# Tuning a nanobody against a bacterial HEPN domain

The surface covered by this nanobody was a mostly helical patch on a bacterial HEPN domain-containing protein, where charged side chains lay among small and hydrophobic ones. All structures and outcomes here were computed rather than measured, with each effect judged by comparing how a model rated the predicted interfaces.

Target sequence: MANKQNAIEWLKKGYHDLSSARLLYAADHYTDTIANDLQQAIEKILKSFLAYENREIKRTHNLIEIYELVTSHIQIEEHHVRILAIATAYHAKDRYPGPVDLPPKEQVKEVLDFGEALFSKVCGILDVDEKEII

Starting nanobody: QVQLVESGGGLVQAGGSLRLSCAASGFTVEILLTYWYRQAPGKEREWVAAIFSGGGTTRYADSVKGRFTISRDNAKNTVYLQMNSLKPEDTAVYYCNVFVLDPSGEVEEYWGQGTQVTVSA

Structure prediction before any mutation:
Amino acid sequence: MANKQNAIEWLKKGYHDLSSARLLYAADHYTDTIANDLQQAIEKILKSFLAYENREIKRTHNLIEIYELVTSHIQIEEHHVRILAIATAYHAKDRYPGPVDLPPKEQVKEVLDFGEALFSKVCGILDVDEKEII
Amino acid sequence: QVQLVESGGGLVQAGGSLRLSCAASGFTVEILLTYWYRQAPGKEREWVAAIFSGGGTTRYADSVKGRFTISRDNAKNTVYLQMNSLKPEDTAVYYCNVFVLDPSGEVEEYWGQGTQVTVSA
């Protein structure tokens, strides 16, 4: 049985991360922080389909794996699927100090634009009014 | 460091079949996504097929749907492209493109050097 309210809760949390990334990008913030917010946003937006189905939400940050679980709901254009692979590394599992290797700002912008489009598309697919997320 | 070795190309008559292989070697890594691309003379490189890491979800360009099959053998760390009912318009250099997750959490993109497929009328 579909659970639209459960999906909305996940979309709300995803939107918080997306909004954070948007603000930080506009402020020219450190790209590793923006990247982490983007990975979290995309993860939660995609997991909203699992929530909608009342399915077990797998504890993974691999965005390709999550997408595979939800392909019955959404088809992402092939040139954008690579963005999921890139953003998978954005998860902050290597937060300890090491060589400075910040994601390029242009790449982060591409992922941000994808995340914005994904949020709107998922809301449309699930028939969720974006105003309910705010 | 990962090296990709493509093989299986060659000359074949229309209606024939070929099986391309893309073998990853050098390091133990997790493959997140594999694409096949092709580039015909004087044309832009075009996407052909994709296979995803988690369950073998596959996708195909409309021009090859029903004729080509992408598959993976995890034990051999190899991705295959089975090409059936080949047409002269399938003539191209075929490239595998792999996104891998290394143990440090970085994603790296690799391209094979390409393998020629020529389909004669």
């Amino acid at each position: 049985m579909a659970n639209k309210q459960n999906a909305i809760e996940w979309l709300k949390k995803g939107y918080h991360d997306l909004s954070s990334a948007r603000l930080l990008y506009a402020a020219d913030h450190y790209t590793d922080t923006i990247a982490n917010d983007l990975q979290q946003a995309i993860e939660k937006i995609l997991k909203s389909f699992l929530a909608y189905e009342n399915r077990e939400i797998k504890r993974t940050h691999n965005l390709i794996e999550i997408y595979e679980l939800v392909t019955s709901h959404i088809q992402i254009e092939e040139h954008h699927v690579r963005i999921l692979a890139i953003a998978t590394a954005y998860h902050a599992k290597d937060r300890y100090p090491g060589p400075v290797d910040l994601p390029p700002k242009e790449q982060v912008k591409e992922v941000l634009d994808f995340g914005e489009a994904l949020f709107s598309k998922v809301c449309g697919i699930l028939d969720v009014d974006e105003k309910e997320i705010i | 460091q990962v090296q990709l070795v493509e093989s299986g190309g060659g000359l074949v008559q229309a209606g024939g079949s070929l099986r391309l292989s893309c073998a990853a070697s050098g390091f133990t890594v997790e493959i997140l996504l594999t694409y096949w691309y092709r580039q015909a003379p004087g044309k832009e490189r075009e996407w052909v097929a994709a296979i995803f890491s988690g369950g073998g979800t596959t996708r195909y360009a409309d021009s090859v749907k029903g004729r080509f099959t992408i598959s993976r053998d995890n034990a051999k760390n190899t991705v295959y492209l089975q090409m059936n009912s080949l047409k002269p318009e399938d003539t191209a250099v075929y490239y595998c493109n792999v996104f891998v997750l290394d143990p440090s959490g970085e994603v790296e993109e690799y391209w094979g050097q390409g393998t020629q497929v020529t389909v004669s009328a």

Residues are numbered sequentially along each chain, not by an antibody scheme. At the start, the nanobody's CDR2 loop lay against the target's Ile64, Tyr67 and Glu68, while CDR1 and CDR3 covered the helix running from Glu78 to Ala89. Each variant was built from the working design, the best one so far, and compared with it.

## Leucine 32 to alanine, glycine 105 to serine

The binder's Leu32, in CDR1, rested on target Thr88, and its Gly105, in CDR3, grazed Ala89. Changing both was strongly disfavored by the calculation. No reliable binding pose emerged, so the starting design stayed. Shortening the leucine may have removed useful hydrophobic contact, but the serine could also have contributed.

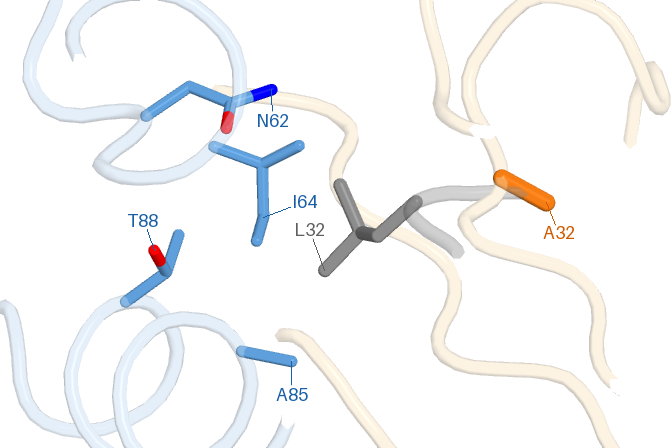
Leucine 32 to alanine near target Ala85 and Thr88, with the old side chain gray, the new one orange and target residues blue. These views use one predicted model apiece and draw its polar contacts as dashes; some don't hold up in repeat predictions, and the text doesn't count them.

## Glycine 55 to tyrosine, phenylalanine 99 to tyrosine

In CDR2, Gly55 made a backbone hydrogen bond to target Glu68, while Phe99 in CDR3 lay against target Arg82 and Ala85. Predicted affinity increased, and the double mutant became the working design.

Tyr55 kept the backbone bond, added hydrogen bonds to the target's Lys58 and Glu65, and covered Glu65, Glu68 and Leu69. Tyr99 retained its predecessor's partners, and nearby CDR3 residues gained contacts, including a salt bridge from Glu106 to target Lys93. A ring where glycine had no side chain offered a plausible explanation, although neither mutation was tested alone.

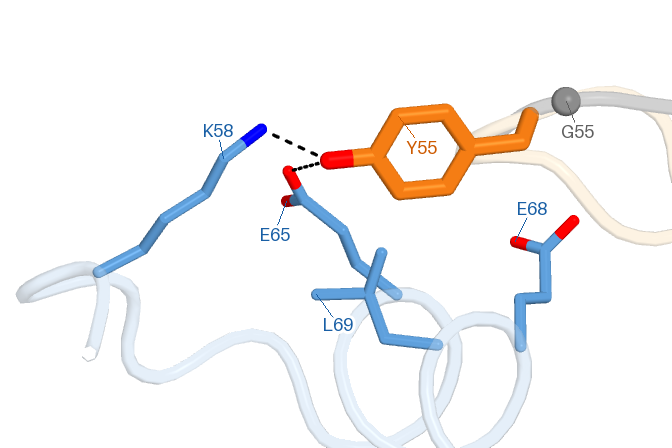
Glycine 55 to tyrosine, beside target Lys58, Glu65, Glu68 and Leu69.

## Tyrosine 99 to arginine

The binder's new Tyr99 sat against target Arg82 and Ala85. With arginine there, predicted binding was much weaker, and the model could not place the nanobody with confidence. Losing the ring while bringing a positive charge toward Arg82 was a likely cause. The tyrosine stayed.

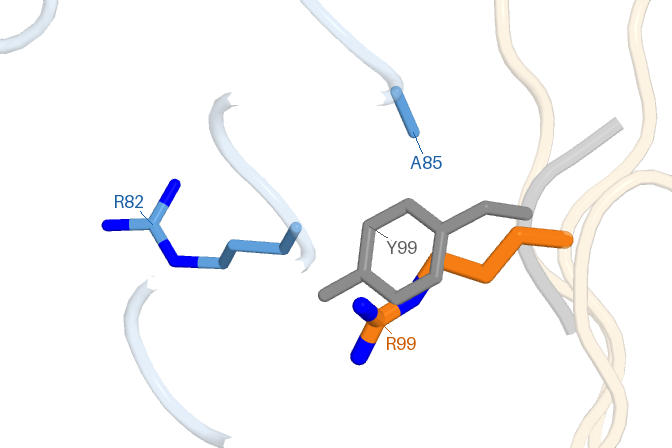
Tyrosine 99 to arginine, with target Arg82 and Ala85.

## Leucine 101 to glutamine

Leu101 in CDR3 leaned on target Ala89. Swapping it for a polar residue left predicted affinity about the same, and the mutation was not kept. Gln101 only brushed the target's Thr88 and Ala89, and the binder's Arg59 lost its salt bridge to target Glu78. Apparently neither that bridge nor the leucine contact was essential.

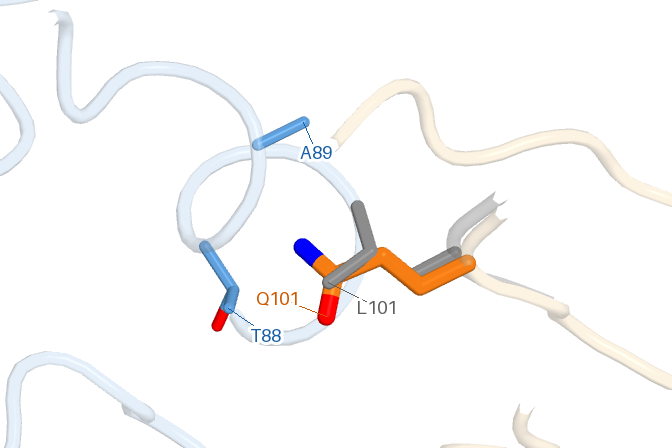
Leucine 101 to glutamine, near target Thr88 and Ala89.

## Tyrosine 35 to arginine, glycine 105 to asparagine

The binder's Tyr35 hydrogen-bonded to the backbone of target Glu78, and its Gly105 lightly touched Ala89 and Lys93. This variant underperformed in silico and was set aside.

Arg35 formed a salt bridge with Glu78 in place of the backbone bond, while Asn105 made only glancing contacts. The binder's Leu32 shifted from target Ala85 and Thr88 to Ile64, and its Leu33 left Val81. The new charge pair may not have made up for this rearranged packing, though either mutation could have been responsible.

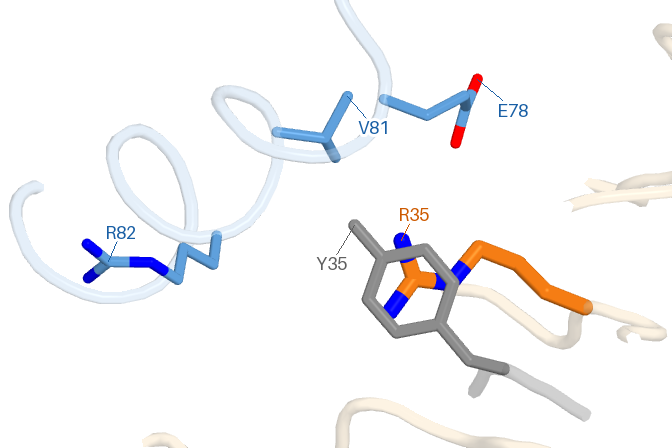
Tyrosine 35 to arginine, facing target Glu78, Val81 and Arg82.

## Phenylalanine 52 to leucine

Phe52 in CDR2 nestled among the target's Ile64, Tyr67, Glu68 and Val81. Leucine was computed to be favorable and joined the working design.

It touched the same four residues. Elsewhere, the binder's Tyr35 gained packing against target Arg82, and its Glu106 lost the bridge to Lys93. The contacts did not clearly explain the gain, but a smaller hydrophobic side chain may have fitted this spot more comfortably.

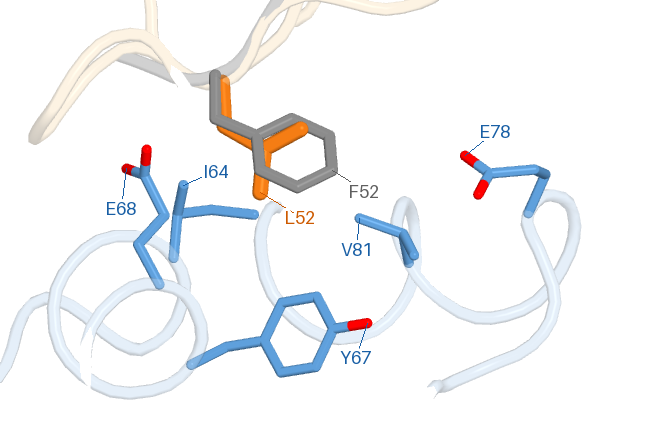
Phenylalanine 52 to leucine, among target Ile64, Tyr67, Glu68 and Val81.

## Glutamate 30 to lysine

Glu30 in CDR1 had a hydrogen bond to target Asn62. Reversing its charge was essentially neutral in the calculation, so glutamate remained. Lys30 formed a salt bridge with target Glu65 instead. One polar contact had replaced another, probably of similar worth, since salt bridges exposed to water often add little.

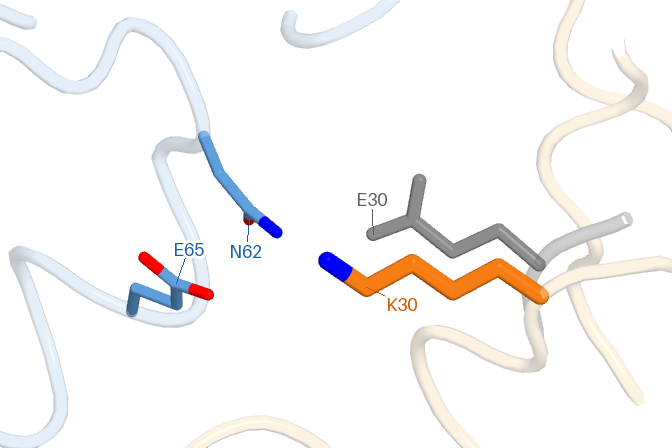
Glutamate 30 to lysine, near target Asn62 and Glu65.

## Tyrosine 35 to tryptophan

By now the binder's Tyr35 hydrogen-bonded to the backbone of both Glu78 and Arg82 on the target, and lay against Arg82. Predicted affinity decreased sharply with tryptophan, which was rejected.

Trp35 pressed against both residues and made a hydrogen bond to Glu78, but the two backbone bonds were gone. Tyrosine's hydroxyl can both donate and accept, and the bulkier tryptophan probably could not reproduce its geometry.

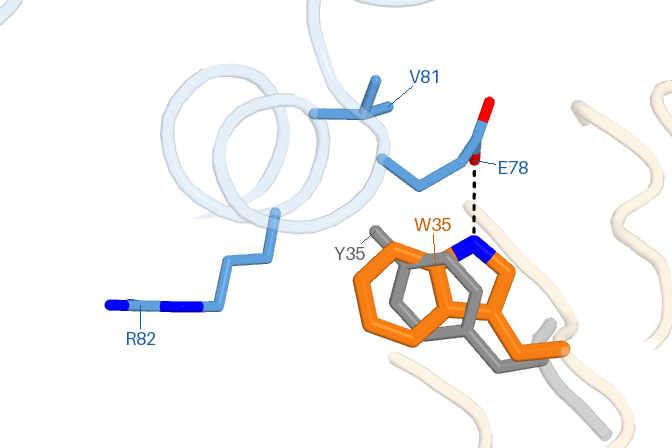
Tyrosine 35 to tryptophan, with target Glu78, Val81 and Arg82.

## Tyrosine 55 to phenylalanine, glycine 56 to proline

The binder's Tyr55 covered target Glu65, Glu68 and Leu69 and hydrogen-bonded to Lys58 and Glu65. Both it and Gly56 bound Glu68 through their backbones. The pair of mutations was computed to be highly unfavorable and was dropped.

Both new residues merely skimmed Glu68. Phenylalanine lacks the hydroxyl, while proline has no backbone NH and restricts a loop's shape. Either change might have loosened the hold of CDR2.

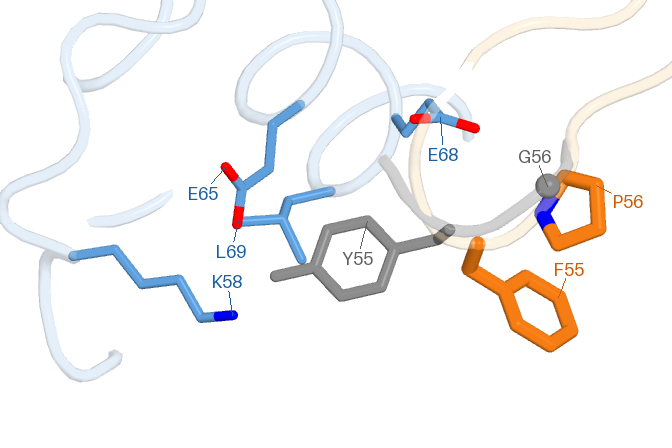
Tyrosine 55 to phenylalanine and glycine 56 to proline, near target Glu65, Glu68 and Leu69.

## Arginine 59 to tyrosine

Arg59 in CDR2 was making hydrogen bonds to target Tyr67 and Gln75. The tyrosine variant outperformed the working design in silico and took its place.

Tyr59 still bonded to Tyr67, reached the backbone of target Ile76, and settled against Glu78 and Val81. It probably suited this mixed surface by combining a polar tip with a rigid ring that buried more nonpolar area.

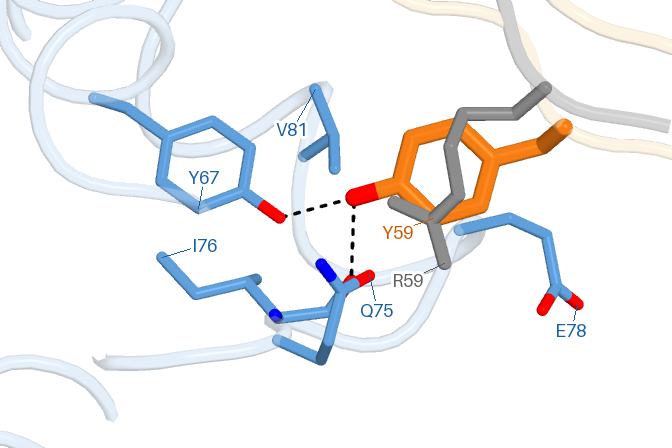
Arginine 59 to tyrosine, beside target Tyr67, Gln75, Ile76, Glu78 and Val81.

## Leucine 52 to alanine

The binder's Leu52 filled the space between target Ile64, Tyr67, Glu68 and Val81. Trimming it to alanine made predicted binding far weaker, so leucine stayed. Ala52 reached only Glu68, presumably leaving a gap against the three more hydrophobic partners.

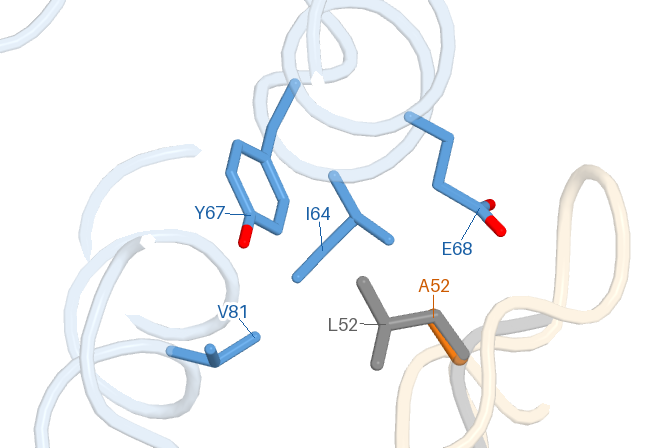
Leucine 52 to alanine, among target Ile64, Tyr67, Glu68 and Val81.

## Leucine 52 to phenylalanine

This mutation restored the binder's original residue where Leu52 met target Ile64, Tyr67, Glu68 and Val81, now with Tyr59 nearby. The calculation heavily disfavored it, and leucine was retained.

Phe52 touched all four partners, but the binder's Tyr59 lost contact with Val81. The two rings may have crowded each other, which could explain why this penalty exceeded the earlier gain from leucine.

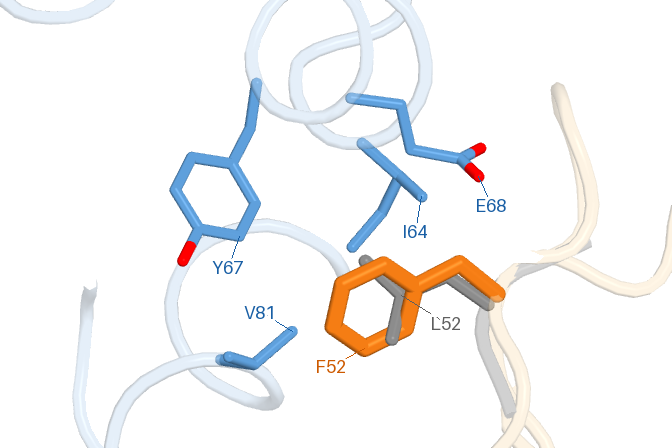
Leucine 52 to phenylalanine, with target Ile64, Tyr67, Glu68 and Val81.

## Valine 107 to leucine

Val107 in CDR3 rested on target Ala85 and Ala89. Predicted affinity hardly moved with leucine, and the working design kept valine. Leu107 contacted the target's Ala85 and Ile86, while the binder's Tyr99 lost both and its Leu101 regained Ala89. The larger side chain seemed only to redistribute the packing.

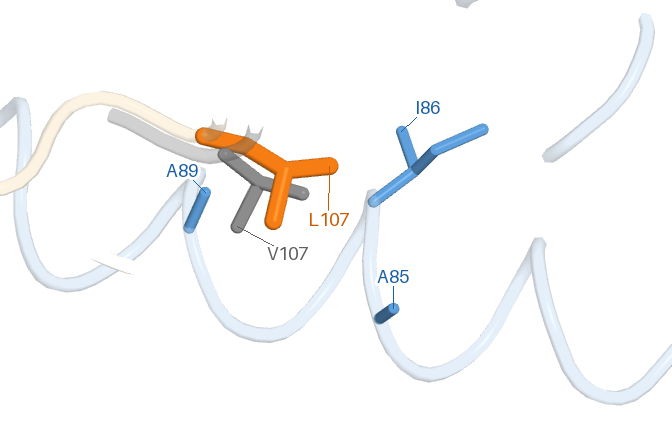
Valine 107 to leucine, over target Ala85, Ile86 and Ala89.

## Tyrosine 99 to histidine

The binder's Tyr99 spanned target Arg82, Ala85 and Ile86. Histidine underperformed in silico and was not adopted. It kept the first two contacts but missed Ile86, suggesting that a smaller, more polar ring covered this part of the helix less well.

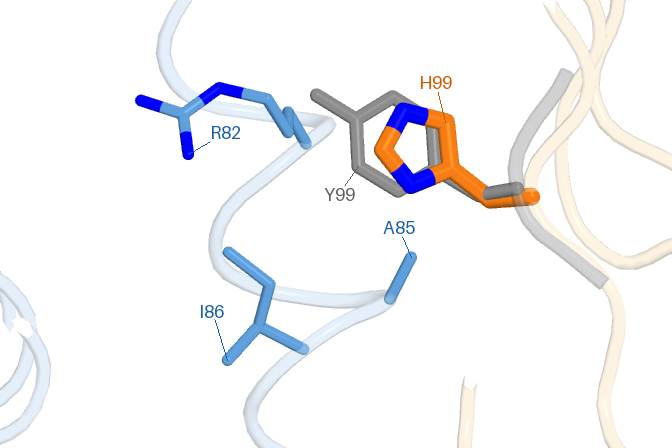
Tyrosine 99 to histidine, against target Arg82, Ala85 and Ile86.

## Tyrosine 99 to arginine in the updated design

Arginine again replaced the binder's Tyr99, which now touched target Ile86 as well as Arg82 and Ala85. Predicted affinity decreased steeply, and the variant was discarded.

This time there was a pose to inspect. Arg99 lost the ring's packing and sat close to the like-charged Arg82, while the binder's Tyr35 lost both bonds to the target backbone. Charge repulsion may thus have disturbed neighboring contacts too.

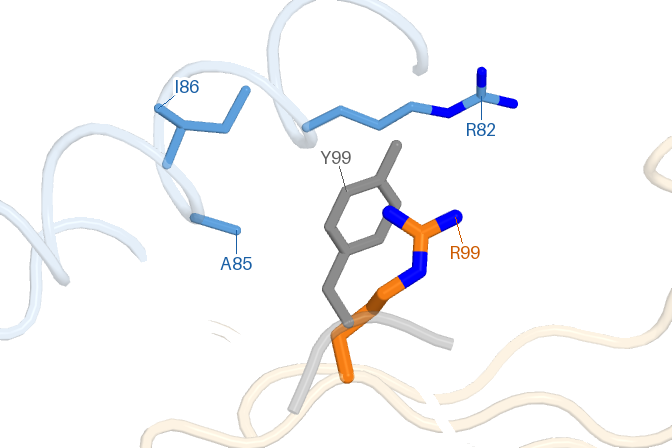
Tyrosine 99 to arginine, near target Arg82, Ala85 and Ile86.

## Glutamate 106 to alanine

Glu106 in CDR3 had only a faint contact with target Ala89. The calculation was largely indifferent to alanine, so the working design was unchanged. Ala106 touched Ala89 just as lightly, suggesting that the glutamate contributed little here.

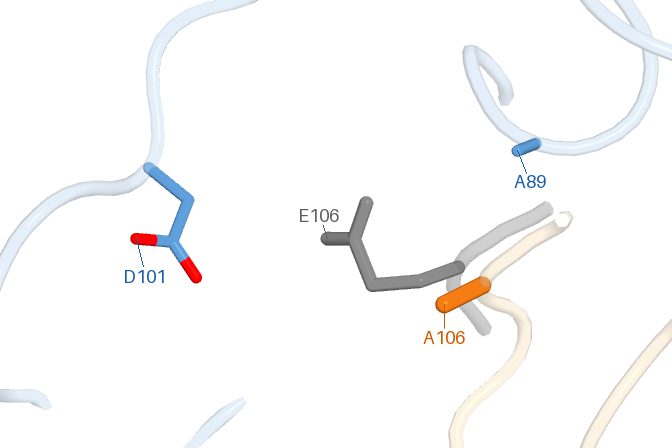
Glutamate 106 to alanine, with target Ala89 and Asp101.

## Tyrosine 35 to proline

The binder's Tyr35 lay against target Glu78 and Arg82 and bonded to the backbone of each. Proline was computed to be very unfavorable and was not carried forward. It made no lasting contact with the target. Besides removing the ring and hydroxyl, it may have distorted the nanobody's own backbone.

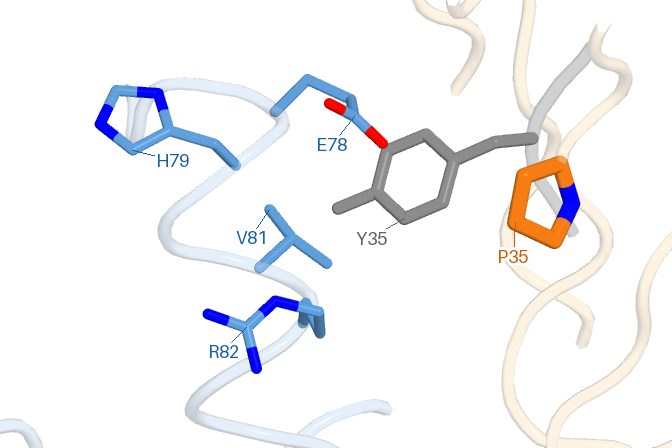
Tyrosine 35 to proline, opposite target Glu78, His79, Val81 and Arg82.

## Leucine 32 to glycine, glycine 56 to histidine

The binder's Leu32 covered target Ala85 and Thr88, and its Gly56 made a backbone bond to Glu68. Predicted binding was much weaker with both changed, and no trustworthy pose was found, so the working design stood. Lost leucine packing or a crowded CDR2 turn could each have been the cause.

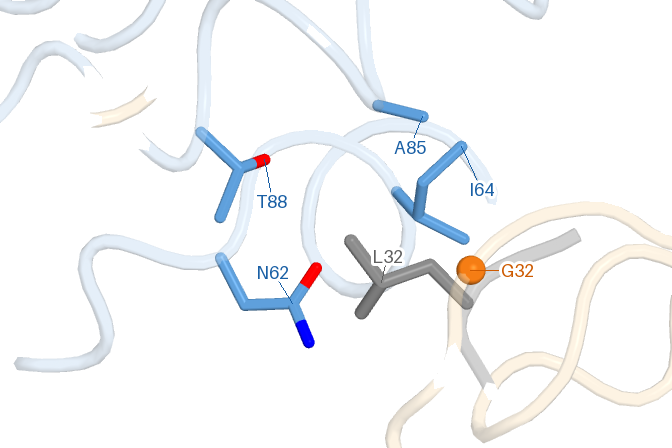
Leucine 32 to glycine, laid onto the earlier design's pose, near target Ala85 and Thr88.

## The resulting design

The best design carried four mutations: phenylalanine 52 to leucine, glycine 55 to tyrosine, arginine 59 to tyrosine and phenylalanine 99 to tyrosine. It far outperformed the starting nanobody in silico, and its interface was predicted with confidence.

Final nanobody: QVQLVESGGGLVQAGGSLRLSCAASGFTVEILLTYWYRQAPGKEREWVAAILSGYGTTYYADSVKGRFTISRDNAKNTVYLQMNSLKPEDTAVYYCNVYVLDPSGEVEEYWGQGTQVTVSA

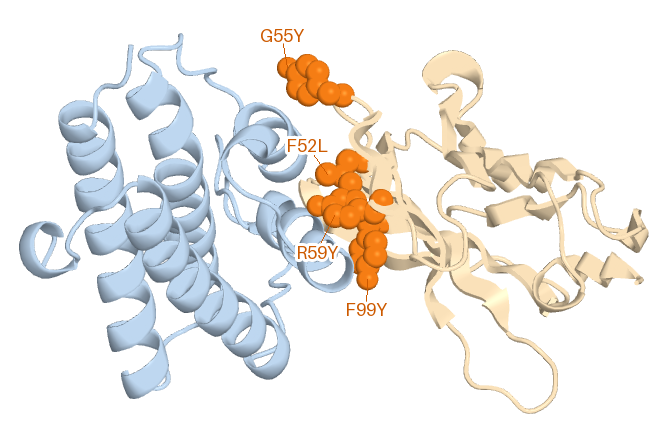
The final complex, with the target pale blue, the binder pale orange and side chains that differ from the start as orange spheres.

## What this target wants from a binder

The predictions favored a medium-sized hydrophobic residue at binder position 52, against target Ile64, Tyr67, Glu68 and Val81. Leucine was preferred to both alanine and phenylalanine. They also favored tyrosines where a ring could pack while its hydroxyl found a partner: position 35 at the backbone of target Glu78 and Arg82, and position 59 at Tyr67 and Ile76. Position 99 did best with a large, uncharged aromatic ring over target Arg82 and Ala85.

Evidence from paired mutations was less direct, but it supported keeping the binder's Leu32, Tyr55 and Gly56, along with the CDR2 backbone bonds to target Glu68. The changes tried at binder positions 30, 101, 106 and 107 made little computed difference.

The predictions argued against a positive charge facing target Arg82, tryptophan or proline at binder position 35, and counting on a new salt bridge to raise affinity. Close-fitting side chains and well-placed hydrogen bonds were favored instead.